A tyrosine stands on a helix of the target, a (2Fe-2S) ferredoxin domain-containing protein from Eubacteriales, offering a ring to pack against and a hydroxyl group for hydrogen bonding. That helix, a neighbouring strand and the nearby loops form the site for a designed nanobody. The structures and outcomes that follow are all computed predictions, based on a model's assessment of the interface, and none is a measurement.

Target sequence: MKFSVCVGSACHVKGSYNVLLTLRQLVEEYSLHDQVEVAQMFCDGECVEGVKVRIDDQEIVSLTGAGTRDFFFEKCGHLIEQQ

Starting nanobody: QVKLEESGGGLVQAGGSLRLSCAASGSVSSLDIMGWFRQAPGKEREFVADIIIGNDRTYYADSVKGRFTIYRDNYKNTVYLQMNSLKPEDTAVYYCNAGSFRDNAVYWGQGTQVTVSS

Folding the sequences together gives this model.
């Protein structure tokens, strides 16, 4: 599973590095670095509703810093349960 | 109020090496991460590498793994990108960036050109 977090100029006001660093910390905390990759991307579009995050080079969602932990468990919770 | 200045770009033959530098100045104590993106003509700006300030953990794009190394000087607010085994596909403007969780801020440099000839 791969998350690509937008760090473009429009997304920085929505907390791009908060989302990025929170996801990377959660991957480390649950020892998922072999199964989950967290990368940066540059998006040209507007980040009006939050920080854009692309999932597996396909779906794009918008996140806030506060919503990032719940999002991680929604997407990766089953990987934690297999441990 | 962080300013980023890149240097070290230039023209190099395929298989060669370059080292890019990015010096940060201003309110640098708040920085949590520094890194590099690149943009080739007609392409979107793409991630290259970053380093977490504090623990020096590094992350790389797959296209540069094993060829590029990001590191920083503990006594300077400077990050380096050592680029080895350069390919024509590495030709791009390389942008330094930095981020602060505390200040909710992202900073970008002006870019430095890297041209790899075959």
């Amino acid at each position: 599973m791969k998350f690509s977090v937008c760090v473009g100029s429009a997304c920085h006001v929505k907390g791009s590095y908060n989302v990025l660093l929170t996801l990377r910390q959660l991957v480390e905390e649950y020892s998922l670095h072999d199964q989950v990759e967290v990368a940066q991307m540059f998006c040209d579009g507007e980040c009006v509703e939050g920080v854009k995050v692309r999932i597996d080079d396909q779906e794009i969602v918008s996140l806030t810093g506060a919503g990032t932990r719940d999002f991680f468990f929604e997407k990766c919770g089953h990987l934690i349960e297999q441990q | 109020q962080v300013k980023l200045e890149e240097s070290g770009g230039g023209l190099v033959q395929a298989g060669g090496s370059l080292r890019l530098s990015c010096a940060a100045s201003g309110s640098v104590s708040s920085l949590d991460i520094m890194g590099w993106f690149r943009q080739a003509p007609g392409k979107e700006r793409e991630f290259v590498a970053d380093i977490i300030i504090g623990n020096d953990r590094t992350y790389y794009a797959d296209s540069v793994k094993g060829r590029f190394t990001i590191y920083r000087d503990n006594y300077k607010n400077t990050v380096y990108l050592q680029m080895n085994s350069l390919k024509p596909e590495d030709t791009a403007v390389y942008y330094c960036n930095a981020g602060s969780f505390r200040d909710n801020a992202v900073y970008w440099g002006q870019g430095t050109q890297v041209t790899v000839s075959s």

Residues are numbered sequentially along each chain, not by an antibody scheme. In the starting complex that tyrosine, target Y17, meets binder I33, N97 and V106. The binder's framework residues F37, R45, F47 and W108 together cover target V7, Q40, M41 and F42, while its CDR2 faces target R24 and E28. Each variant is made from the running best and compared with it.

The first variant carries D50→T in CDR2, where the aspartate forms a salt bridge with target R24 and a hydrogen bond to target Q40. Predicted binding is greatly reduced, and no reliable arrangement of the complex emerges. Threonine can hydrogen-bond but has no charge, so the lost pairing with arginine is a likely cause. The starting design remains the running best.

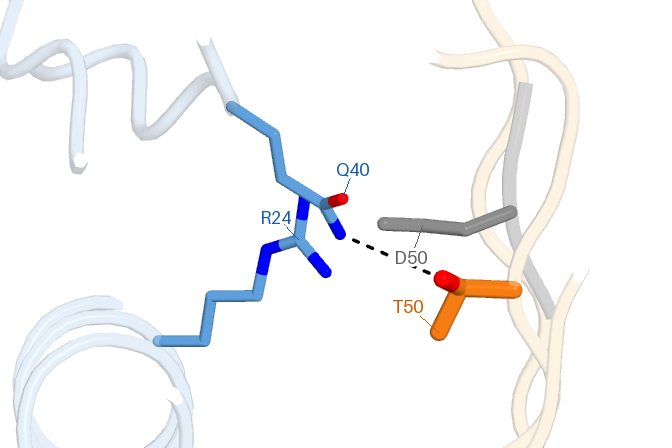
Binder D50→T is shown beside target R24 and Q40, with the old side chain gray, the new one orange and the target's residues blue. Only one of the repeated predictions is pictured each time, with dashes for its possible hydrogen bonds; the text follows the consensus of the predictions, so the two can differ.

Y59→L, also in CDR2, replaces a tyrosine that rests against target R24. The modelled interaction gets stronger, and this variant becomes the running best. The leucine lies against E37 and A39 on the target's strand instead, which suggests that a compact aliphatic group suits the small alanine and the carbon stem of the glutamate.

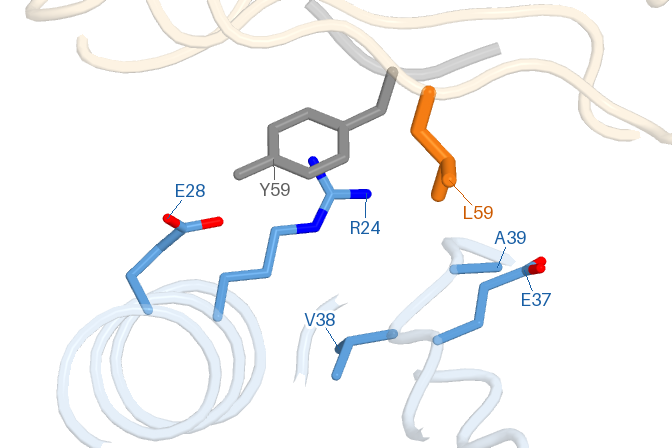
Binder Y59→L is shown with target R24, E28, E37, V38 and A39.

In CDR3, F101→K exchanges a ring that touches target N18 and L21 for a flexible, charged chain. The change is predicted to improve binding and is carried forward. Lysine keeps the contact with N18 and gives up L21, so the contacts do not explain the gain. It may simply sit more comfortably on this partly polar stretch of helix.

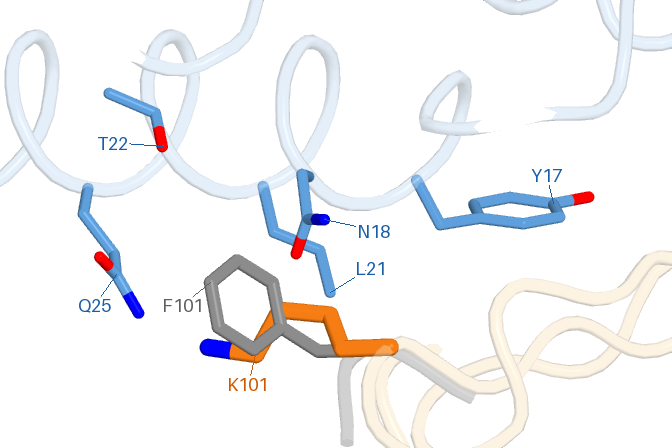
Binder F101→K appears beside target Y17, N18, L21, T22 and Q25.

I33→D alters the CDR1 isoleucine that lies against target Y17. Predicted binding falls steeply, and the change is dropped. The nanobody can no longer be placed with confidence, probably because a carboxylate is costly to strip of water and a poor substitute for hydrocarbon beside an aromatic ring.

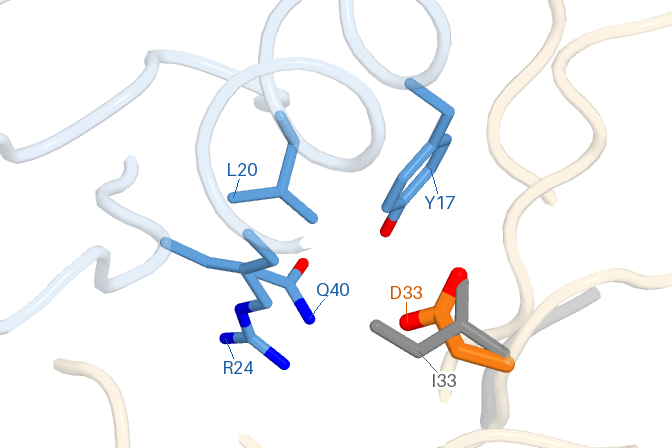
Binder I33→D is laid onto the earlier pose, near target Y17, L20, R24 and Q40.

The next variant combines L59→Y with N104→P. Binder L59 touches target E37 and A39, while N104, in CDR3, leans on target K14 and hydrogen-bonds to the backbone of G15. Predicted binding is essentially unchanged, and the running best stands. The tyrosine returns to target R24, and the proline keeps only the K14 contact. Binder K101 gains hydrogen bonds to target N18 and Q25, while binder N97 loses its bond to target Q40. Since leucine was favored earlier, the proline may be offsetting the reversion.

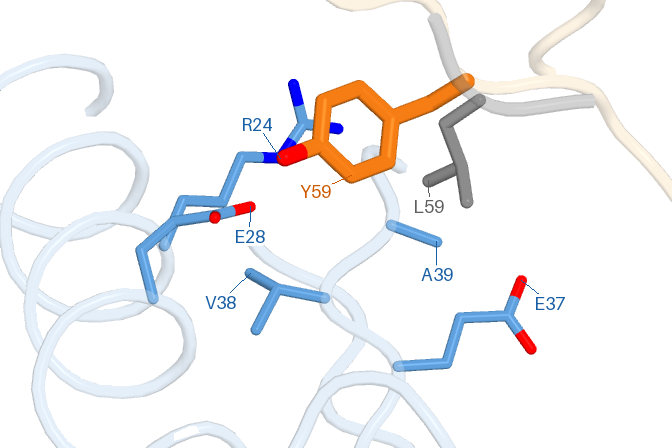
Binder L59→Y is drawn with target R24, E28, E37, V38 and A39.

D32→E and V106→I each add a carbon, the former to a CDR1 residue touching target L21 and the latter to a CDR3 residue touching target V7 and Y17. The modelled interaction stays about as strong, and neither is kept. Binder E32 still meets L21, and I106 adds packing and a backbone hydrogen bond with target H12. Among other shifts, binder I33 reaches target L21 and binder N104 parts from target K14. There seems to be room for the larger side chains, but little to gain.

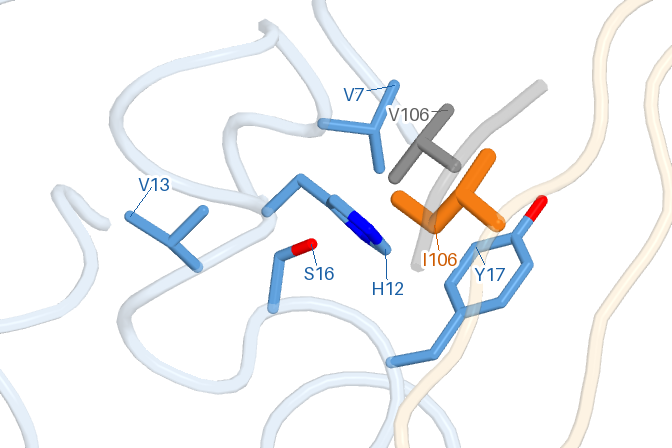
Binder V106→I is shown among target V7, H12, V13, S16 and Y17.

Another variant pairs D50→E with V106→I, lengthening both the acid that engages target R24 and Q40 and the side chain beside target V7 and Y17. The pair is predicted to impair binding severely and is discarded. Yet glutamate retains the salt bridge and hydrogen bond, and isoleucine again reaches target H12. Packing is lost between binder R57 and target E28, and between binder N104 and target K14, which hardly accounts for so large a fall. Because V106→I was tolerated in the previous pair, suspicion rests on glutamate, whose extra length may allow the same bonds only under strain.

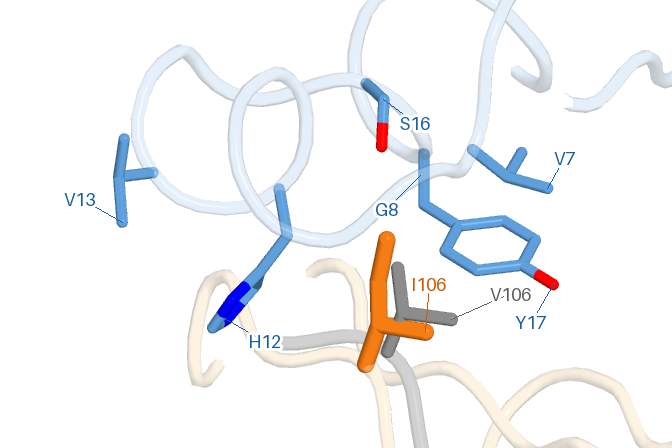
Binder V106→I, one change of the pair, appears with target V7, G8, H12, V13, S16 and Y17.

D50→G removes the side chain that bonds to target R24 and Q40. The modelled interaction gets much weaker, so aspartate stays. No dependable pose is found, consistent with both target residues being deprived of a polar partner.

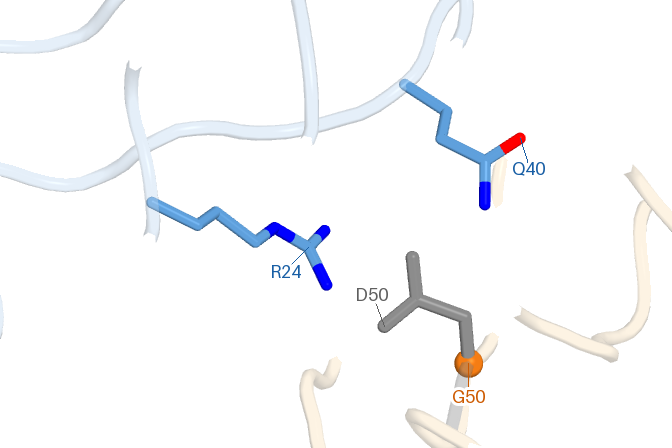
Binder D50→G is superimposed on the earlier pose beside target R24 and Q40.

N104→D turns an amide into an acid where the binder meets target K14 and the backbone of G15. This makes no appreciable difference to predicted binding and is not adopted. Aspartate reproduces both contacts but forms no salt bridge with the lysine, which may be why its charge brings no benefit.

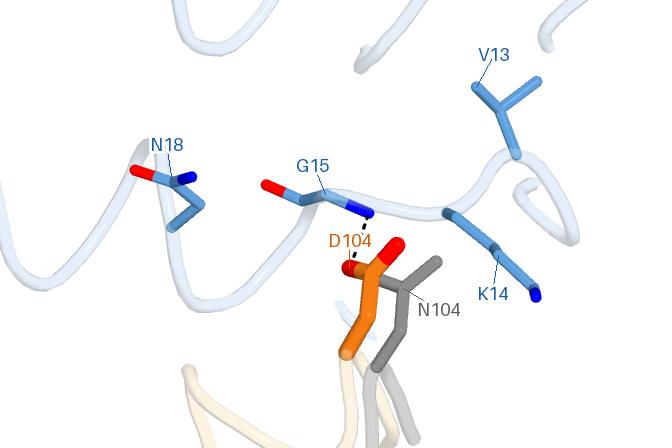
Binder N104→D is shown with target V13, K14, G15 and N18.

S100→A and N104→P come together in CDR3. The serine only grazes target Y17, and the asparagine contacts target K14 and G15. Predicted binding is improved, and both changes enter the running best. Alanine brushes target Y17 and L21, while proline rests on K14 and makes a main-chain hydrogen bond with the backbone of G15. Binder K101 also gains packing against target T22 and a hydrogen bond to Q25. A stiffer loop may settle better along the helix, although neither change is tested alone and the credit belongs to the pair.

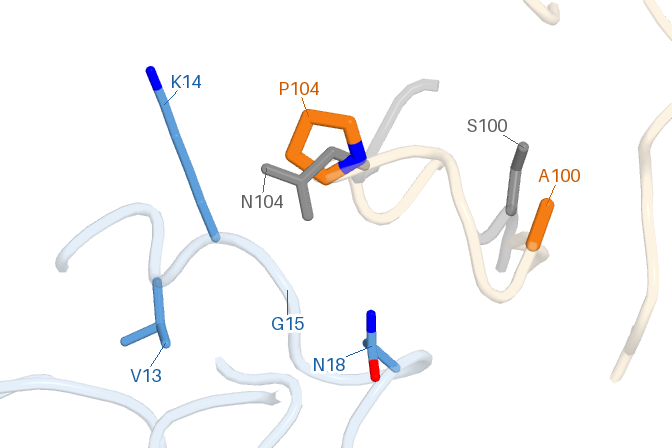
Binder N104→P and S100→A are drawn with target V13, K14, G15 and N18.

L59→I moves the branch point of the side chain lying on target E37 and A39. Predicted binding holds roughly level, and leucine is retained. Isoleucine keeps these contacts and adds target R24, while binder K65 forms a salt bridge with E37. Meanwhile binder P104 loses its bond to target G15, and binder V106 trades target V7 for H12. The gains and losses may cancel.

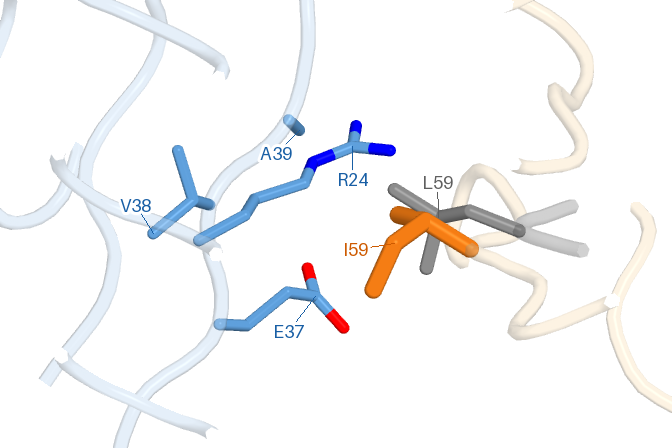
Binder L59→I appears beside target R24, E37, V38 and A39.

D50→G is now tried with the altered CDR3 in place, again removing the partner of target R24 and Q40. It is predicted to diminish binding sharply and is set aside. Once more the complex has no trustworthy pose, so the gains in CDR3 apparently cannot stand in for the aspartate.

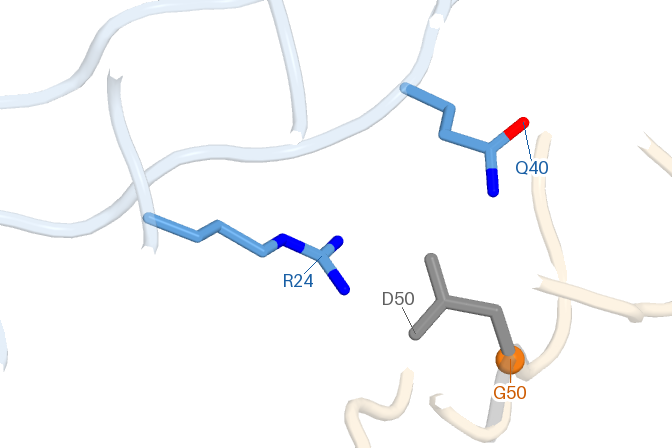
Binder D50→G is laid onto the running best's pose, with target R24 and Q40.

D50→H offers target R24 and Q40 an imidazole ring in place of the carboxylate they bond to. A large drop in predicted binding follows, leaving the running best as it is. The nanobody's placement becomes uncertain. Histidine is bulkier and lacks the negative charge, so it probably matches neither the space nor the arginine.

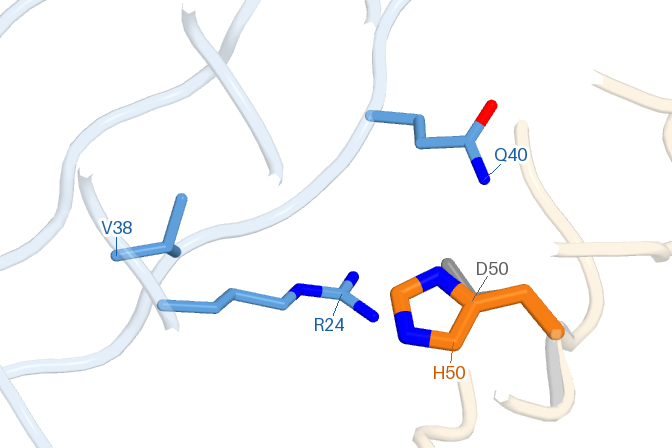
Binder D50→H is overlaid on the earlier pose near target R24, V38 and Q40.

I52→L reshapes a CDR2 residue in only glancing contact with target L21 and R24. The modelled interaction is about as strong as before, and the change is not carried forward. Leucine packs more fully against R24, but binder R57 loses its packing on target E28 and binder P104 its bond to target G15. A local gain seems to be paid for elsewhere.

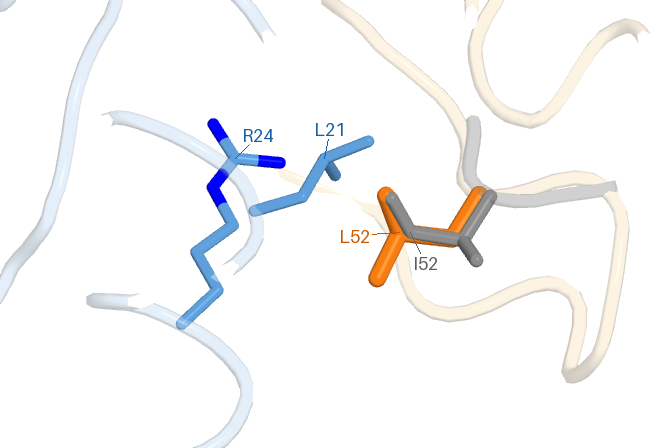
Binder I52→L is shown next to target L21 and R24.

A98→P affects a residue near the start of CDR3 that scarcely reaches target Y17. Predicted binding is much reduced, and alanine stays. With no convincing pose, there are no new contacts to interpret. Proline lacks a backbone NH and restricts the chain's angles, so it may distort the base of the loop next to binder N97, a hydrogen-bonding partner of Y17.

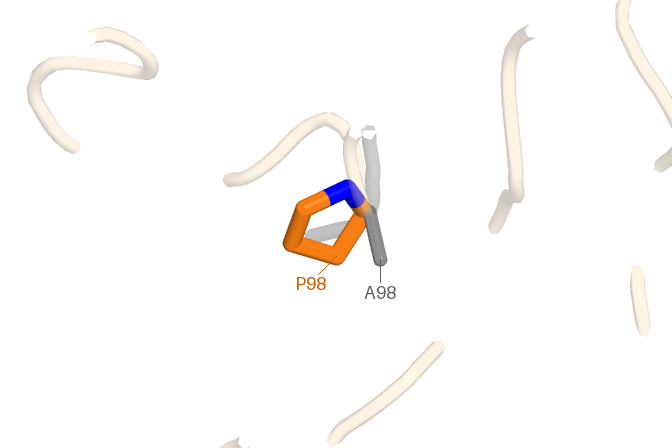
Binder A98→P is laid onto the earlier pose, with no target residue near enough to draw.

V106→K puts a charged side chain where valine lies against target V7 and Y17. The modelled interaction becomes far weaker, and the variant is discarded. The nanobody adopts a different pose, in which the lysine has no consistent contact with the target. The original arrangement would probably bury its charge against a largely nonpolar patch.

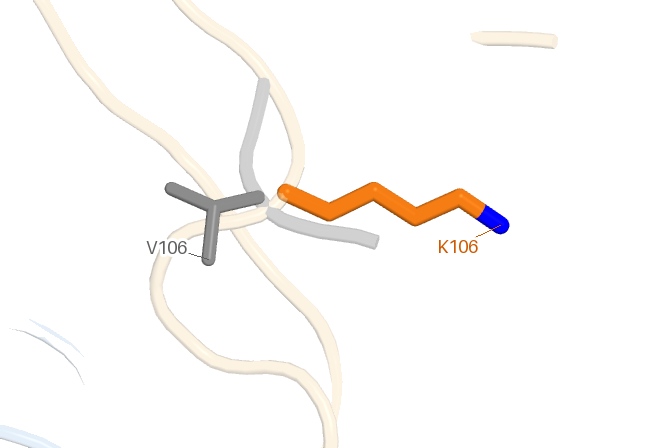
Binder V106→K is shown with the old binder laid onto the new pose and no target residue close enough to draw.

G99→P replaces a CDR3 glycine that lightly touches target Y17. Predicted binding is strongly impaired, so glycine is kept. The proline does pack against Y17, and binder P104 and V106 gain contacts with target H12, but binder K101 loses its packing along target N18, L21 and T22. The rigid ring probably redirects the loop away from that part of the helix.

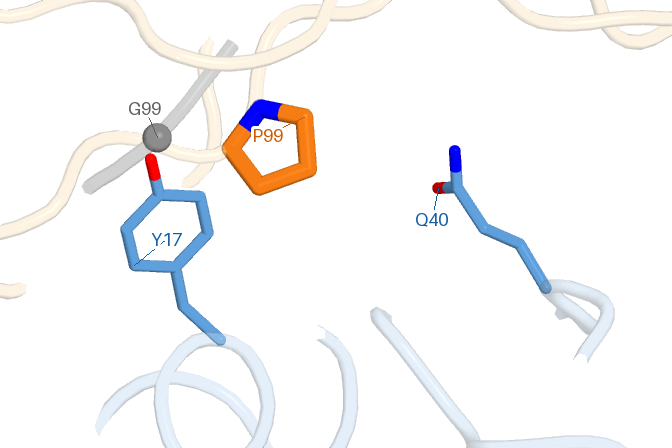
Binder G99→P is drawn with target Y17 and Q40.

The best design overall carries Y59→L, S100→A, F101→K and N104→P. Its predicted binding is greatly improved over that of the starting nanobody, and its interface is modelled with confidence.

Final nanobody: QVKLEESGGGLVQAGGSLRLSCAASGSVSSLDIMGWFRQAPGKEREFVADIIIGNDRTLYADSVKGRFTIYRDNYKNTVYLQMNSLKPEDTAVYYCNAGAKRDPAVYWGQGTQVTVSS

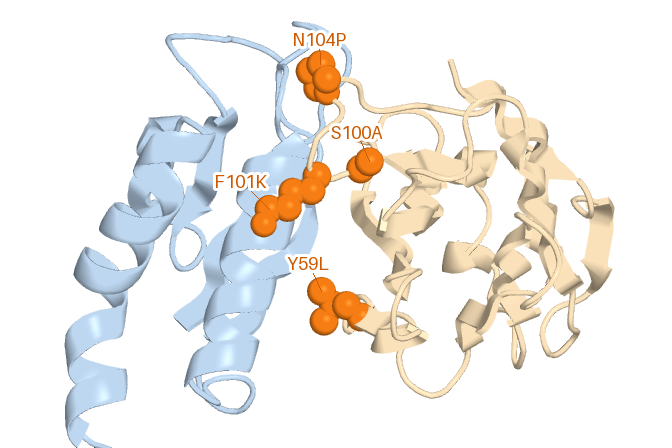
The whole final complex is shown with the target pale blue, the binder pale orange and the side chains that differ from the start as orange spheres.

Against this target, the predictions favor a closely fitted polar anchor alongside nonpolar packing. The anchor is binder D50, facing target R24 and Q40. Threonine, glycine and histidine all fare badly there, and the glutamate variant suggests that length matters as well as charge. Around target Y17, the predictions favor aliphatic side chains at binder positions 33 and 106. Binder N97, R57 and the framework residues over target V7 and Q40 to F42 also carry the interface, though no variant tests them.

Predicted gains come from leucine at binder position 59, where isoleucine does about as well, from lysine at 101, and from alanine at 100 together with proline at 104. The changes to avoid are replacing binder D50, putting a charge at 33 or 106, and placing proline at 98 or 99, where the backbone appears to matter even though the residues hardly meet the target.